# Changing a nanobody against a Clostridioides difficile Mn-dependent regulator

The target is a manganese-dependent transcriptional regulator from Clostridioides difficile, and the binder is a 113-residue nanobody (VHH).

Target sequence: MHSLFLEENYLEAIYIVSLRKKDVRNVDITKEMKIAKSSVAAAIQRLVERGYITYEEDKIVRFTQSGLKIAKKIYRKHVFLAKILKHIGVDEETAEKEACKIEHIISDDSFEKINNYFKKEIHTLNL

Starting nanobody: QVQLQESGGGLVQPGGSLRLSCAASGTIENLYEMGWYRQAPGKERELVASITVGGNTYYAESVEGRFTISRDNVKNTLYLQMNSLKPEDTAMYYCRDDLSDSWGQGTQVTVSS

Backbone model:
């Protein structure tokens, strides 16, 4: 359980870097997560072993299809959970921090139900 | 809500080229990642290529080196340049916005002699 959340955090960080950079490298992940270089290097090797990324001689971190699917799913949960929290009046800093925690534990089904309900309510209010 | 409209499909001989376009309109401020998917008859829809707003790309192995994804963030248009087309590339091609999970209606690509 605990190590699964850590791997999802790394995959999400790689994805977040990809939103602002064409090529993702270990130093970018280190800066994004604010953790030791050795921890990032170890995590990259484990993610390669699990088949979520590739890391070859050019030292560019690339998603496999399975790694990308996981990263996108977690990032999407983050964006919508933070948006929902802000909409109901939670301050921005708290909304982001709590979204970061909830995104790893909320089931896909629960998330989709909350998201669908909130999209409907937002559209109704903005008509 | 994001509306997506594909164009550029058609009938082409093996070895030929096509360029697909996908115009995005509506609520377009959050187009963080867009992608091209395809579905051949009797098969599941599969990711062909994707690109983030930052320019980071993903390609399925079956198309890498032959297809090039690009985006114009000013026009909010997604492109897929398809070179060296093969019969197995025959499919309906769909544009998708990842965050909103919005899909276009698709454009048919047929590679046949």
């Amino acid at each position: 359980m605990h190590s699964l959340f850590l791997e999802e955090n790394y995959l999400e960080a790689i994805y977040i870097v990809s939103l602002r950079k064409k090529d993702v490298r270990n130093v970018d992940i280190t800066k994004e997560m604010k953790i030791a270089k050795s921890s990032v290097a170890a995590a990259i090797q484990r993610l390669v072993e699990r088949g979520y990324i590739t890391y070859e001689e050019d030292k560019i971190v690339r998603f496999t299809q399975s790694g990308l699917k996981i990263a996108k799913k977690i990032y999407r949960k983050h964006v919508f959970l933070a948006k929902i929290l802000k909409h109901i009046g939670v301050d921005e800093e708290t909304a982001e921090k709590e979204a970061c925690k909830i995104e790893h534990i909320i089931s896909d089904d629960s998330f989709e139900k909350i998201n669908n309900y909130f999209k409907k309510e937002i559209h109704t209010l903005n008509l | 809500q994001v509306q997506l409209q594909e164009s550029g499909g058609g009938l082409v001989q093996p070895g030929g080229s096509l360029r697909l376009s996908c115009a995005a309109s509506g609520t377009i401020e959050n187009l963080y990642e867009m992608g091209w998917y395809r579905q051949a008859p009797g098969k599941e829809r599969e990711l062909v290529a994707s690109i983030t707003v930052g320019g980071n790309t993903y390609y399925a192995e079956s198309v890498e080196g032959r297809f090039t994804i690009s985006r114009d963030n000013v026009k909010n248009t997604l492109y897929l340049q398809m070179n060296s087309l093969k019969p197995e590339d025959t499919a309906m091609y769909y544009c998708r916005d990842d965050l909103s999970d919005s899909w276009g209606q698709g454009t048919q690509v047929t590679v046949s002699s």

The site combines two parts of the target. One is a helix carrying Y15, S18 and L19, with the following loop around K22. The other runs from T64 through a helical stretch bearing L68, basic K72 and R76, and hydrophobic Y75, V79 and F80. Numbering is sequential along each chain and follows no antibody scheme.

Every gain, loss or lack of effect described here is a computational estimate, and the structures are likewise modelled rather than measured. Each mutant is made from and compared with the reference, meaning the best design so far, initially the starting nanobody.

## Around target K72 and the K22 loop

The first mutant is D98E in CDR3, where binder D98 rests against target K72 and forms a salt bridge with it. Predicted affinity falls. Glutamate keeps both interactions, but neighbouring binder L99 trades target V79 and F80 for Y75. In this background, the longer side chain may nudge the loop off its hydrophobic patch.

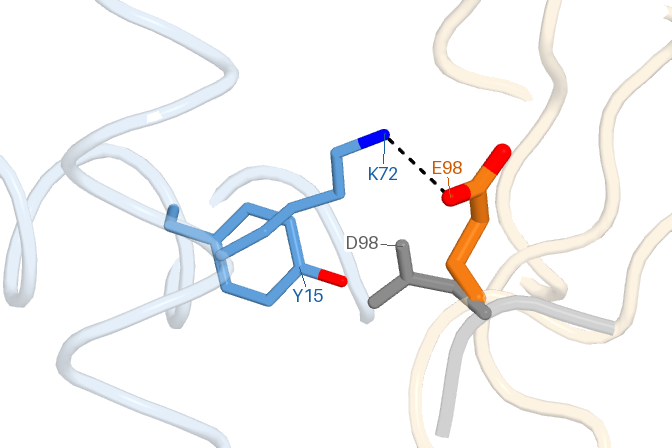
Binder D98E near target Y15 and K72, with the old side chain gray, the new one orange and target residues blue. In every panel, a dashed line is a polar contact in that particular model; the text follows the consensus of the predictions, so the two can differ.

The next mutant pairs D98E with N56T in CDR2. Binder N56 lies against target S18 and K22 and hydrogen bonds to the K22 backbone. Computed binding goes down sharply, and no reliable pose emerges. Since D98E alone costs less, the branched threonine probably adds to the damage.

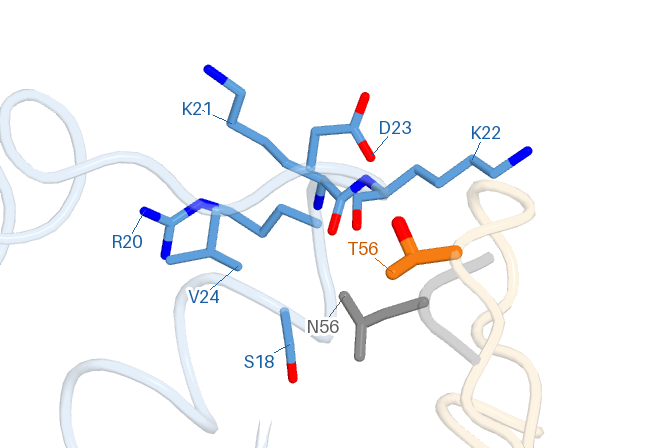
Binder N56T beside target S18 and the stretch from R20 to V24.

E33W and D98W replace both binder acids that pair with target K72; E33, in CDR1, also contacts and hydrogen bonds to target Y15. The combination is predicted to be very damaging. The model cannot place the nanobody with confidence, though lost charge pairing and added bulk are plausible causes.

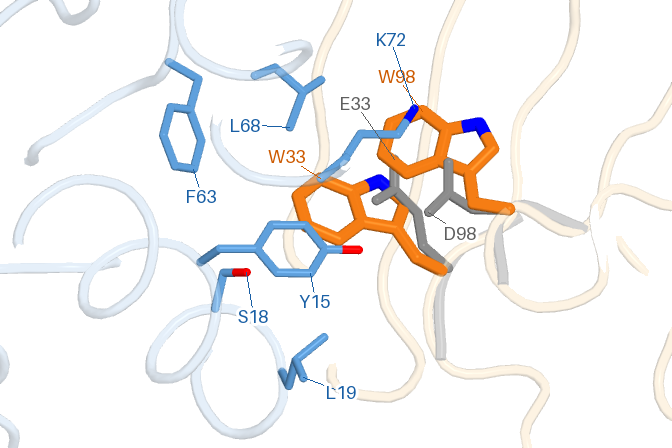
Binder E33W and D98W laid onto the reference pose, near target Y15, L19, L68 and K72.

N30G changes a CDR1 residue with no steady target contact, while N56S shortens the asparagine beside target S18 and K22. The result is a large predicted loss. Serine keeps the local contacts, yet binder L99 loses target V79 and F80 along with its backbone hydrogen bond to target R76. The contacts do not explain how this effect reaches CDR3.

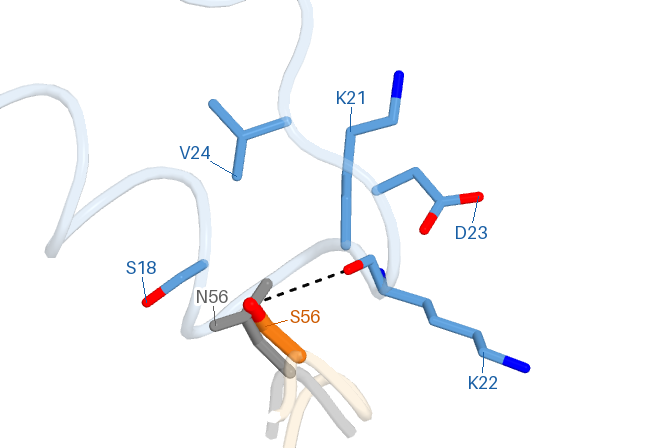
Binder N56S with target S18, K21, K22, D23 and V24.

G54Y comes with D101A. Binder G54 forms backbone-to-backbone hydrogen bonds with target L19 and K22, whereas binder D101 only grazes target R76. Predicted affinity falls steeply, leaving the pose uncertain. Tyrosine may obstruct the close backbone approach, but removing an acid near an arginine could also matter.

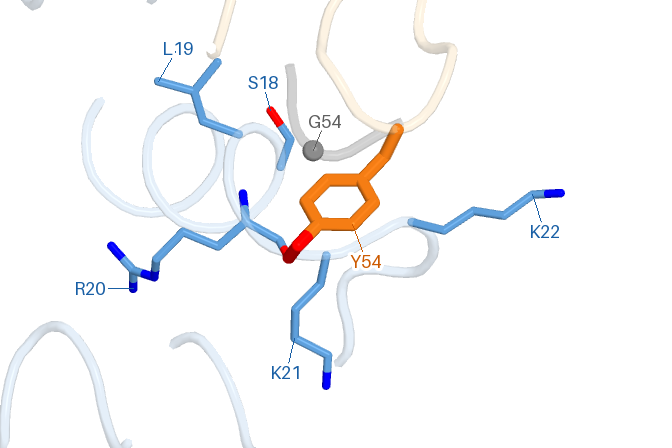
Binder G54Y next to target residues S18 through K22.

## The target helix at Y15, S18 and L19

Y32P replaces a CDR1 tyrosine that leans on target L19, and S100T alters a CDR3 serine that brushes target K119. Together they are predicted to stabilize the complex, and this mutant becomes the reference. Proline keeps the L19 contact, threonine lightly touches target F80 and K119, and binder L99 gains target Y75. Proline may usefully restrict CDR1, although neither change is tested alone.

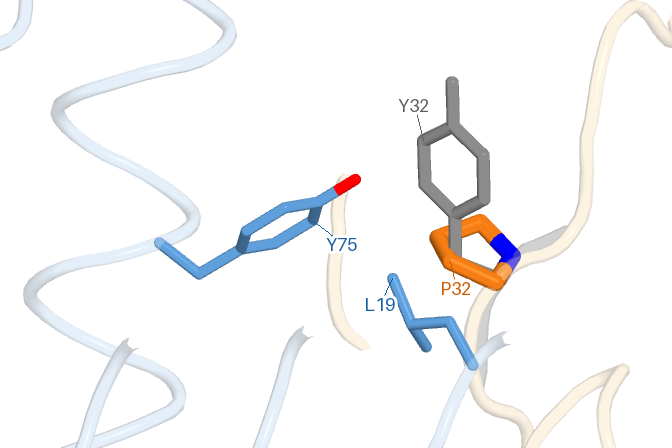
Binder Y32P with target L19 and Y75.

P32Y restores tyrosine against target L19, while E33D shortens the acid that touches target K72 and hydrogen bonds to target Y15. Computed binding drops a long way, with no dependable pose. The mutant undoes part of the previous step, and aspartate may be too short to reach Y15.

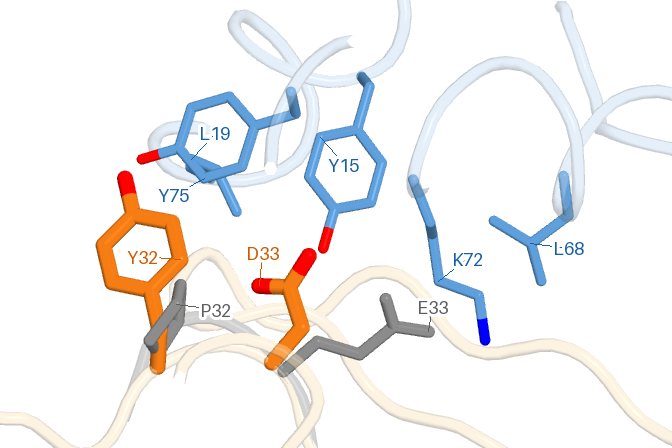
Binder P32Y and E33D laid onto the reference pose, near target Y15, L19, K72 and Y75.

T52A is combined with D98W. Binder T52, in CDR2, sits against target S18 and L19 and hydrogen bonds to the S18 backbone; binder D98 pairs with target K72. The changes are predicted to destabilize the complex severely, and its arrangement is unresolved. Alanine has no hydroxyl and tryptophan no charge, so two polar anchors are probably lost at once.

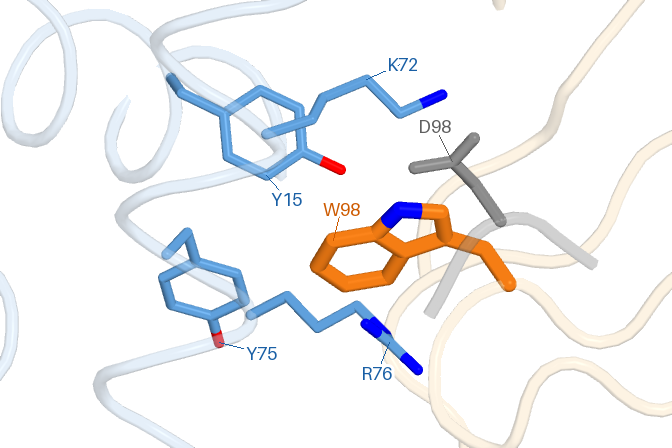
Binder D98W among target Y15, K72, Y75 and R76.

E33D returns alongside G55S, changing the partner of target Y15 and a CDR2 glycine that skims target K22. Predicted affinity falls. The nanobody adopts a different pose, with binder D33 forming salt bridges to target R76 and K119 and touching target F80, while binder S55 has no steady contact. This suggests that keeping the charge at position 33 is not enough to hold the original arrangement, though G55S may contribute.

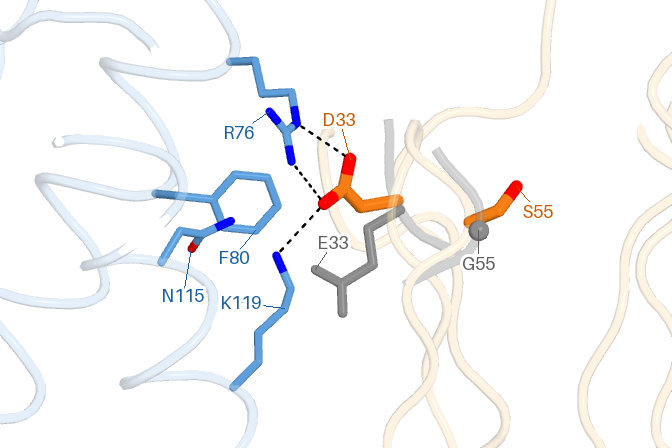
Binder E33D and G55S, with the old binder laid onto the new pose, and target R76, F80, N115 and K119.

## CDR2 between target K22 and L68

G55Y enlarges that same glycine near target K22, and Y58S removes a binder ring lying against target Q65 and L68. A heavy predicted loss follows, without a trustworthy pose. Serine cannot cover the surface that tyrosine does, and a ring at position 55 may strain the loop.

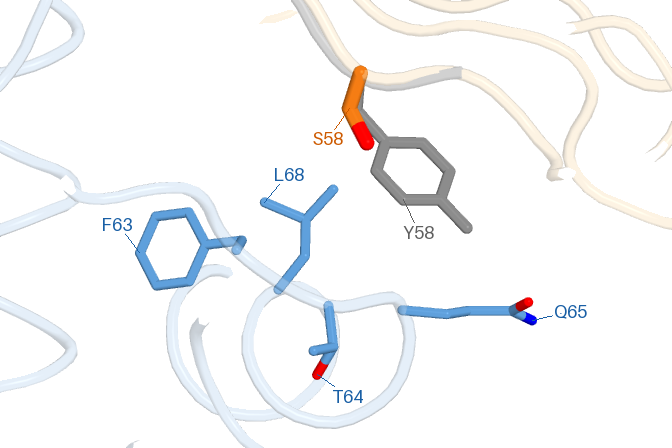
Binder Y58S laid onto the reference pose, with target F63, T64, Q65 and L68.

N56S now appears alone, at the residue that contacts target S18 and K22 and hydrogen bonds to the K22 backbone. Computed binding goes down. Serine still touches both residues but lacks the hydrogen bond. It keeps that bond in the earlier N30G mutant, so the shorter side chain seems able to make it, just less reliably than asparagine.

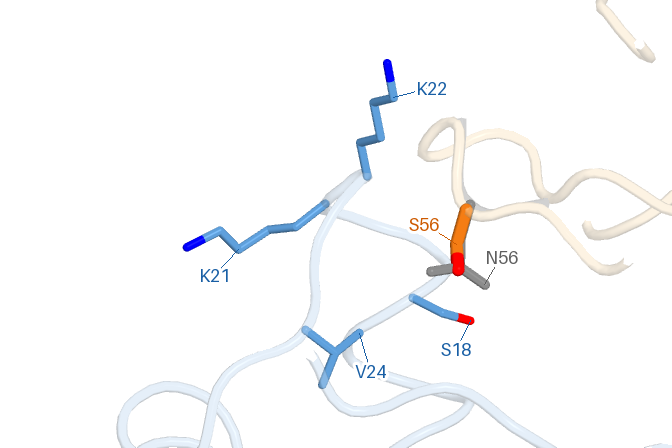
Binder N56S beside target S18, K21, K22 and V24.

## CDR3 and CDR1 along target K72 and R76

D98E is tried again at the salt bridge to target K72, this time with binder P32 and T100 present. Predicted affinity rises, and the change joins the reference. Binder E98 keeps K72 and adds a salt bridge and a backbone hydrogen bond to target R76, while binder E33 stops touching K72.

The same change is a predicted loss in the starting nanobody. The likely lesson is that glutamate's extra reach helps only when the surrounding loops position it suitably.

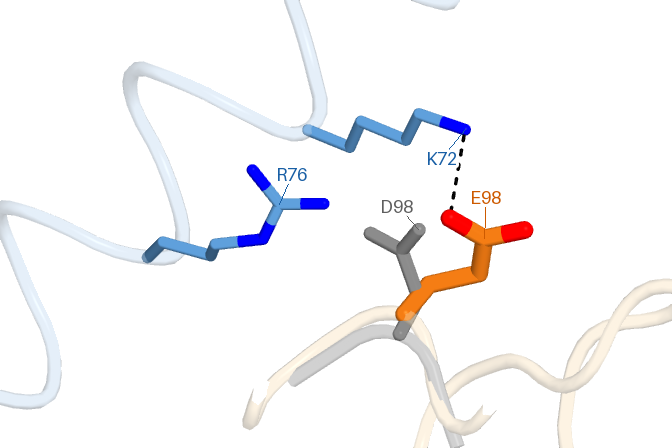
Binder D98E with target K72 and R76.

E33P and Y58H change the hydrogen-bond partner of target Y15 and the ring that now spans target T64, Q65 and L68. The pair is predicted to be highly damaging, and no convincing pose is found. Proline cannot supply glutamate's hydrogen bond and histidine offers a smaller, more polar ring, so either could be responsible.

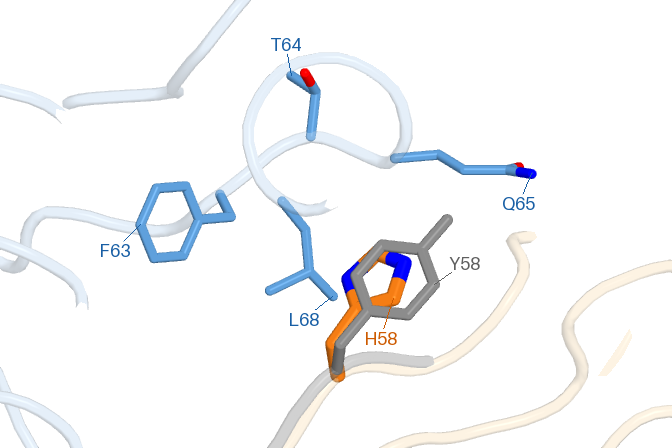
Binder Y58H laid onto the reference pose, near target F63, T64, Q65 and L68.

E33L puts a hydrophobic residue at the contact with target Y15, and T100E puts an acid where threonine just reaches target K119. Computed binding goes down markedly. Leucine contacts target Y15 and K72, and the new glutamate touches target F80 and forms a salt bridge with K119. These additions look attractive, but they may not repay the missing hydrogen bond to Y15.

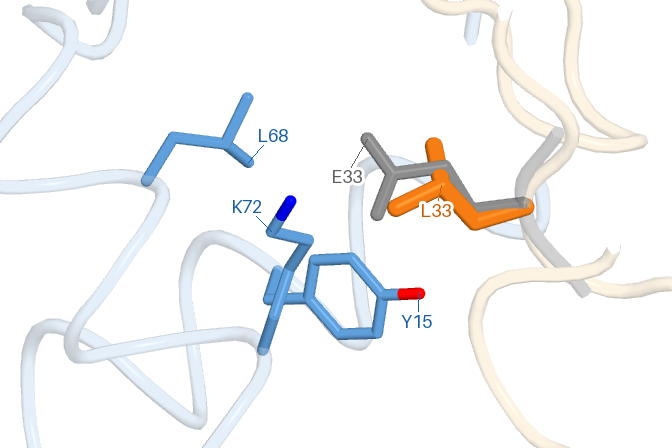
Binder E33L near target Y15, L68 and K72.

V53S changes a CDR2 valine resting on target L19, and D101E lengthens a CDR3 acid that currently has no steady contact. This mutant is predicted to be advantageous, and both changes pass into the reference. Binder S53 hydrogen bonds to the L19 backbone. Binder E101 lies against target R76 and forms a salt bridge with it, despite approaching the like-charged target E112. Either new polar contact could account for the gain.

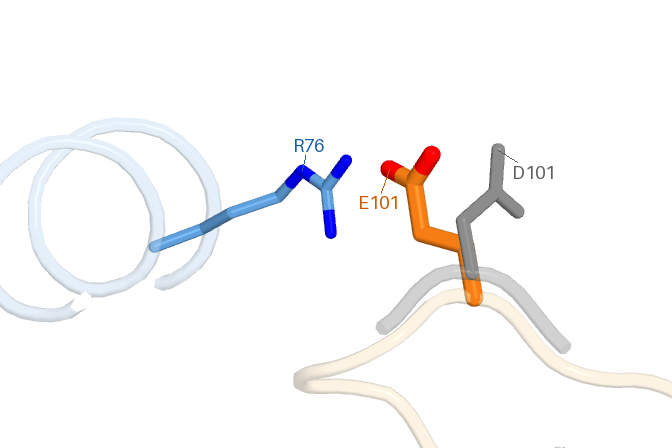
Binder D101E with target R76.

E33F is paired with N56S, changing the residues that hydrogen bond to target Y15 and the target K22 backbone, respectively. Predicted affinity falls far below the reference. Phenylalanine contacts target Y15, L68 and K72, and serine contacts target S18 and K22, but both hydrogen bonds disappear. Binder P32 also loses target Y75, and binder Y58 loses target T64. Again, nonpolar contact seems a poor substitute for these bonds.

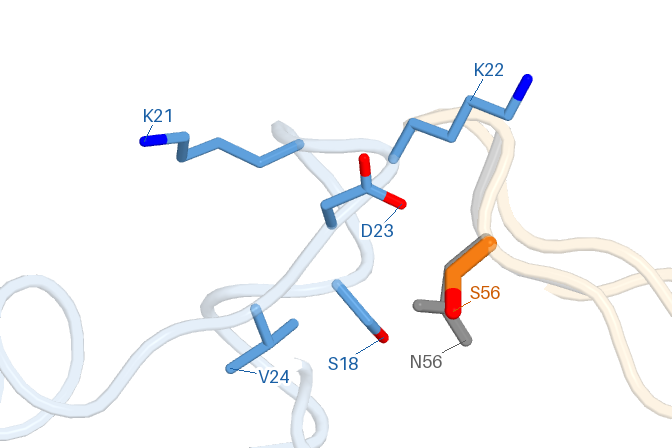
Binder N56S alongside target S18 and K21 through V24.

T100R introduces a long, positive side chain where threonine only skirts target R76 and F80. It is predicted to be tolerated, with essentially no change, so the reference keeps T100. Arginine makes the same marginal contacts, which suggests that this side chain carries little of the interface.

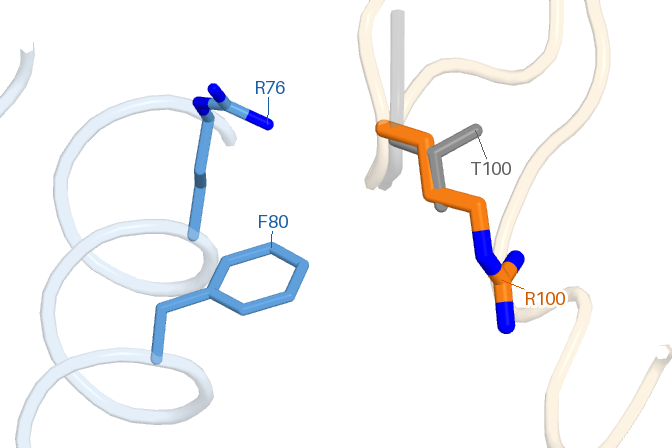
Binder T100R near target R76 and F80.

## CDR2 against the target backbone

T52N and G54V change the threonine bonded to the target S18 backbone and the glycine bonded to the backbones of target L19 and K22. They are predicted to destabilize the complex greatly. Asparagine keeps the S18 bond, but valine presses against target L19, R20 and K21 without either of glycine's bonds.

The neighbours rearrange too. Binder S53 loses its bond to target L19, and binder P32 leaves target Y75. New hydrogen bonds from binder N56 to the backbones of target S18 and K21, and from the binder T100 backbone to target R76, do not compensate. As with G54Y, a side chain at position 54 plausibly disrupts the close backbone fit.

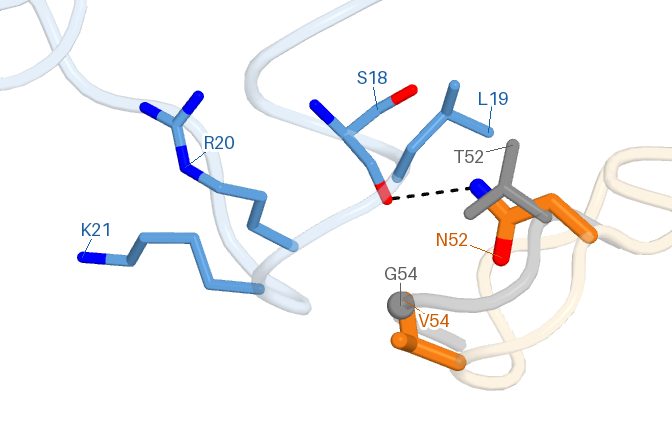
Binder T52N and G54V with target S18, L19, R20 and K21.

T27S alters a CDR1 residue with no steady contact, while T52D places a charge where threonine meets target S18 and L19. The predicted loss is large, and the pose is uncertain. T52D is the likelier cause, since a carboxylate cannot donate a hydrogen bond to a backbone carbonyl and is costly to bury.

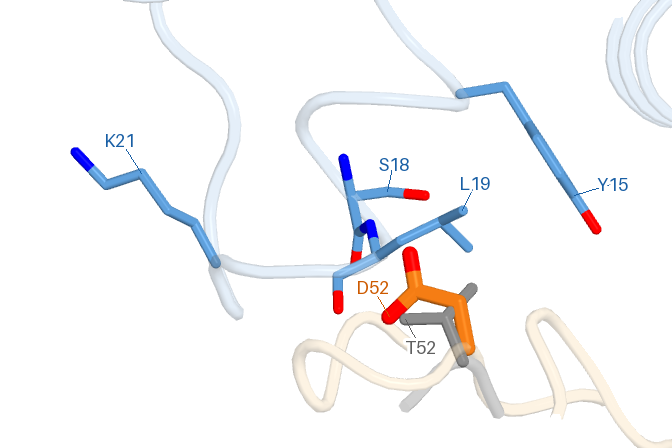
Binder T52D laid onto the reference pose, near target Y15, S18, L19 and K21.

## The whole interface

The best design carries Y32P, V53S, D98E, S100T and D101E. Its predicted binding is far better than that of the starting nanobody, and its interface is modelled with confidence.

Final nanobody: QVQLQESGGGLVQPGGSLRLSCAASGTIENLPEMGWYRQAPGKERELVASITSGGNTYYAESVEGRFTISRDNVKNTLYLQMNSLKPEDTAMYYCRDELTESWGQGTQVTVSS

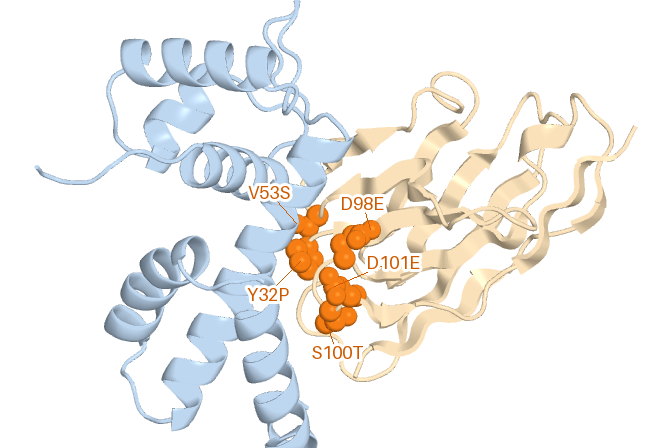
The final complex, with the target pale blue, the binder pale orange and side chains that differ from the start as orange spheres.

Along target S18 to K22, the predictions favor small CDR2 residues that hydrogen bond to the backbone: binder T52, S53, G54 and N56. Beside them, binder Y58 supplies a broad ring over target T64, Q65 and L68. In CDR1 they favor P32 against target L19 and Y75, and glutamate at 33 to reach target Y15.

At target K72 and R76, the preference is for long acids at binder 98 and 101, respectively, although E98 gives a predicted gain only once P32 and T100 are present. Binder framework Y37 also hydrogen bonds to K72. Binder L99, never changed here, provides the hydrophobic contact with target Y75, V79 and F80, while position 100 accepts threonine or arginine.

The predictions argue against bulk at binder 54, tryptophan at 98, a smaller residue at 58, and replacing E33, T52 or N56. Most of these warnings come from paired changes, so individual blame is uncertain. Overall, the favored designs preserve the existing hydrogen bonds and add polar contacts around them.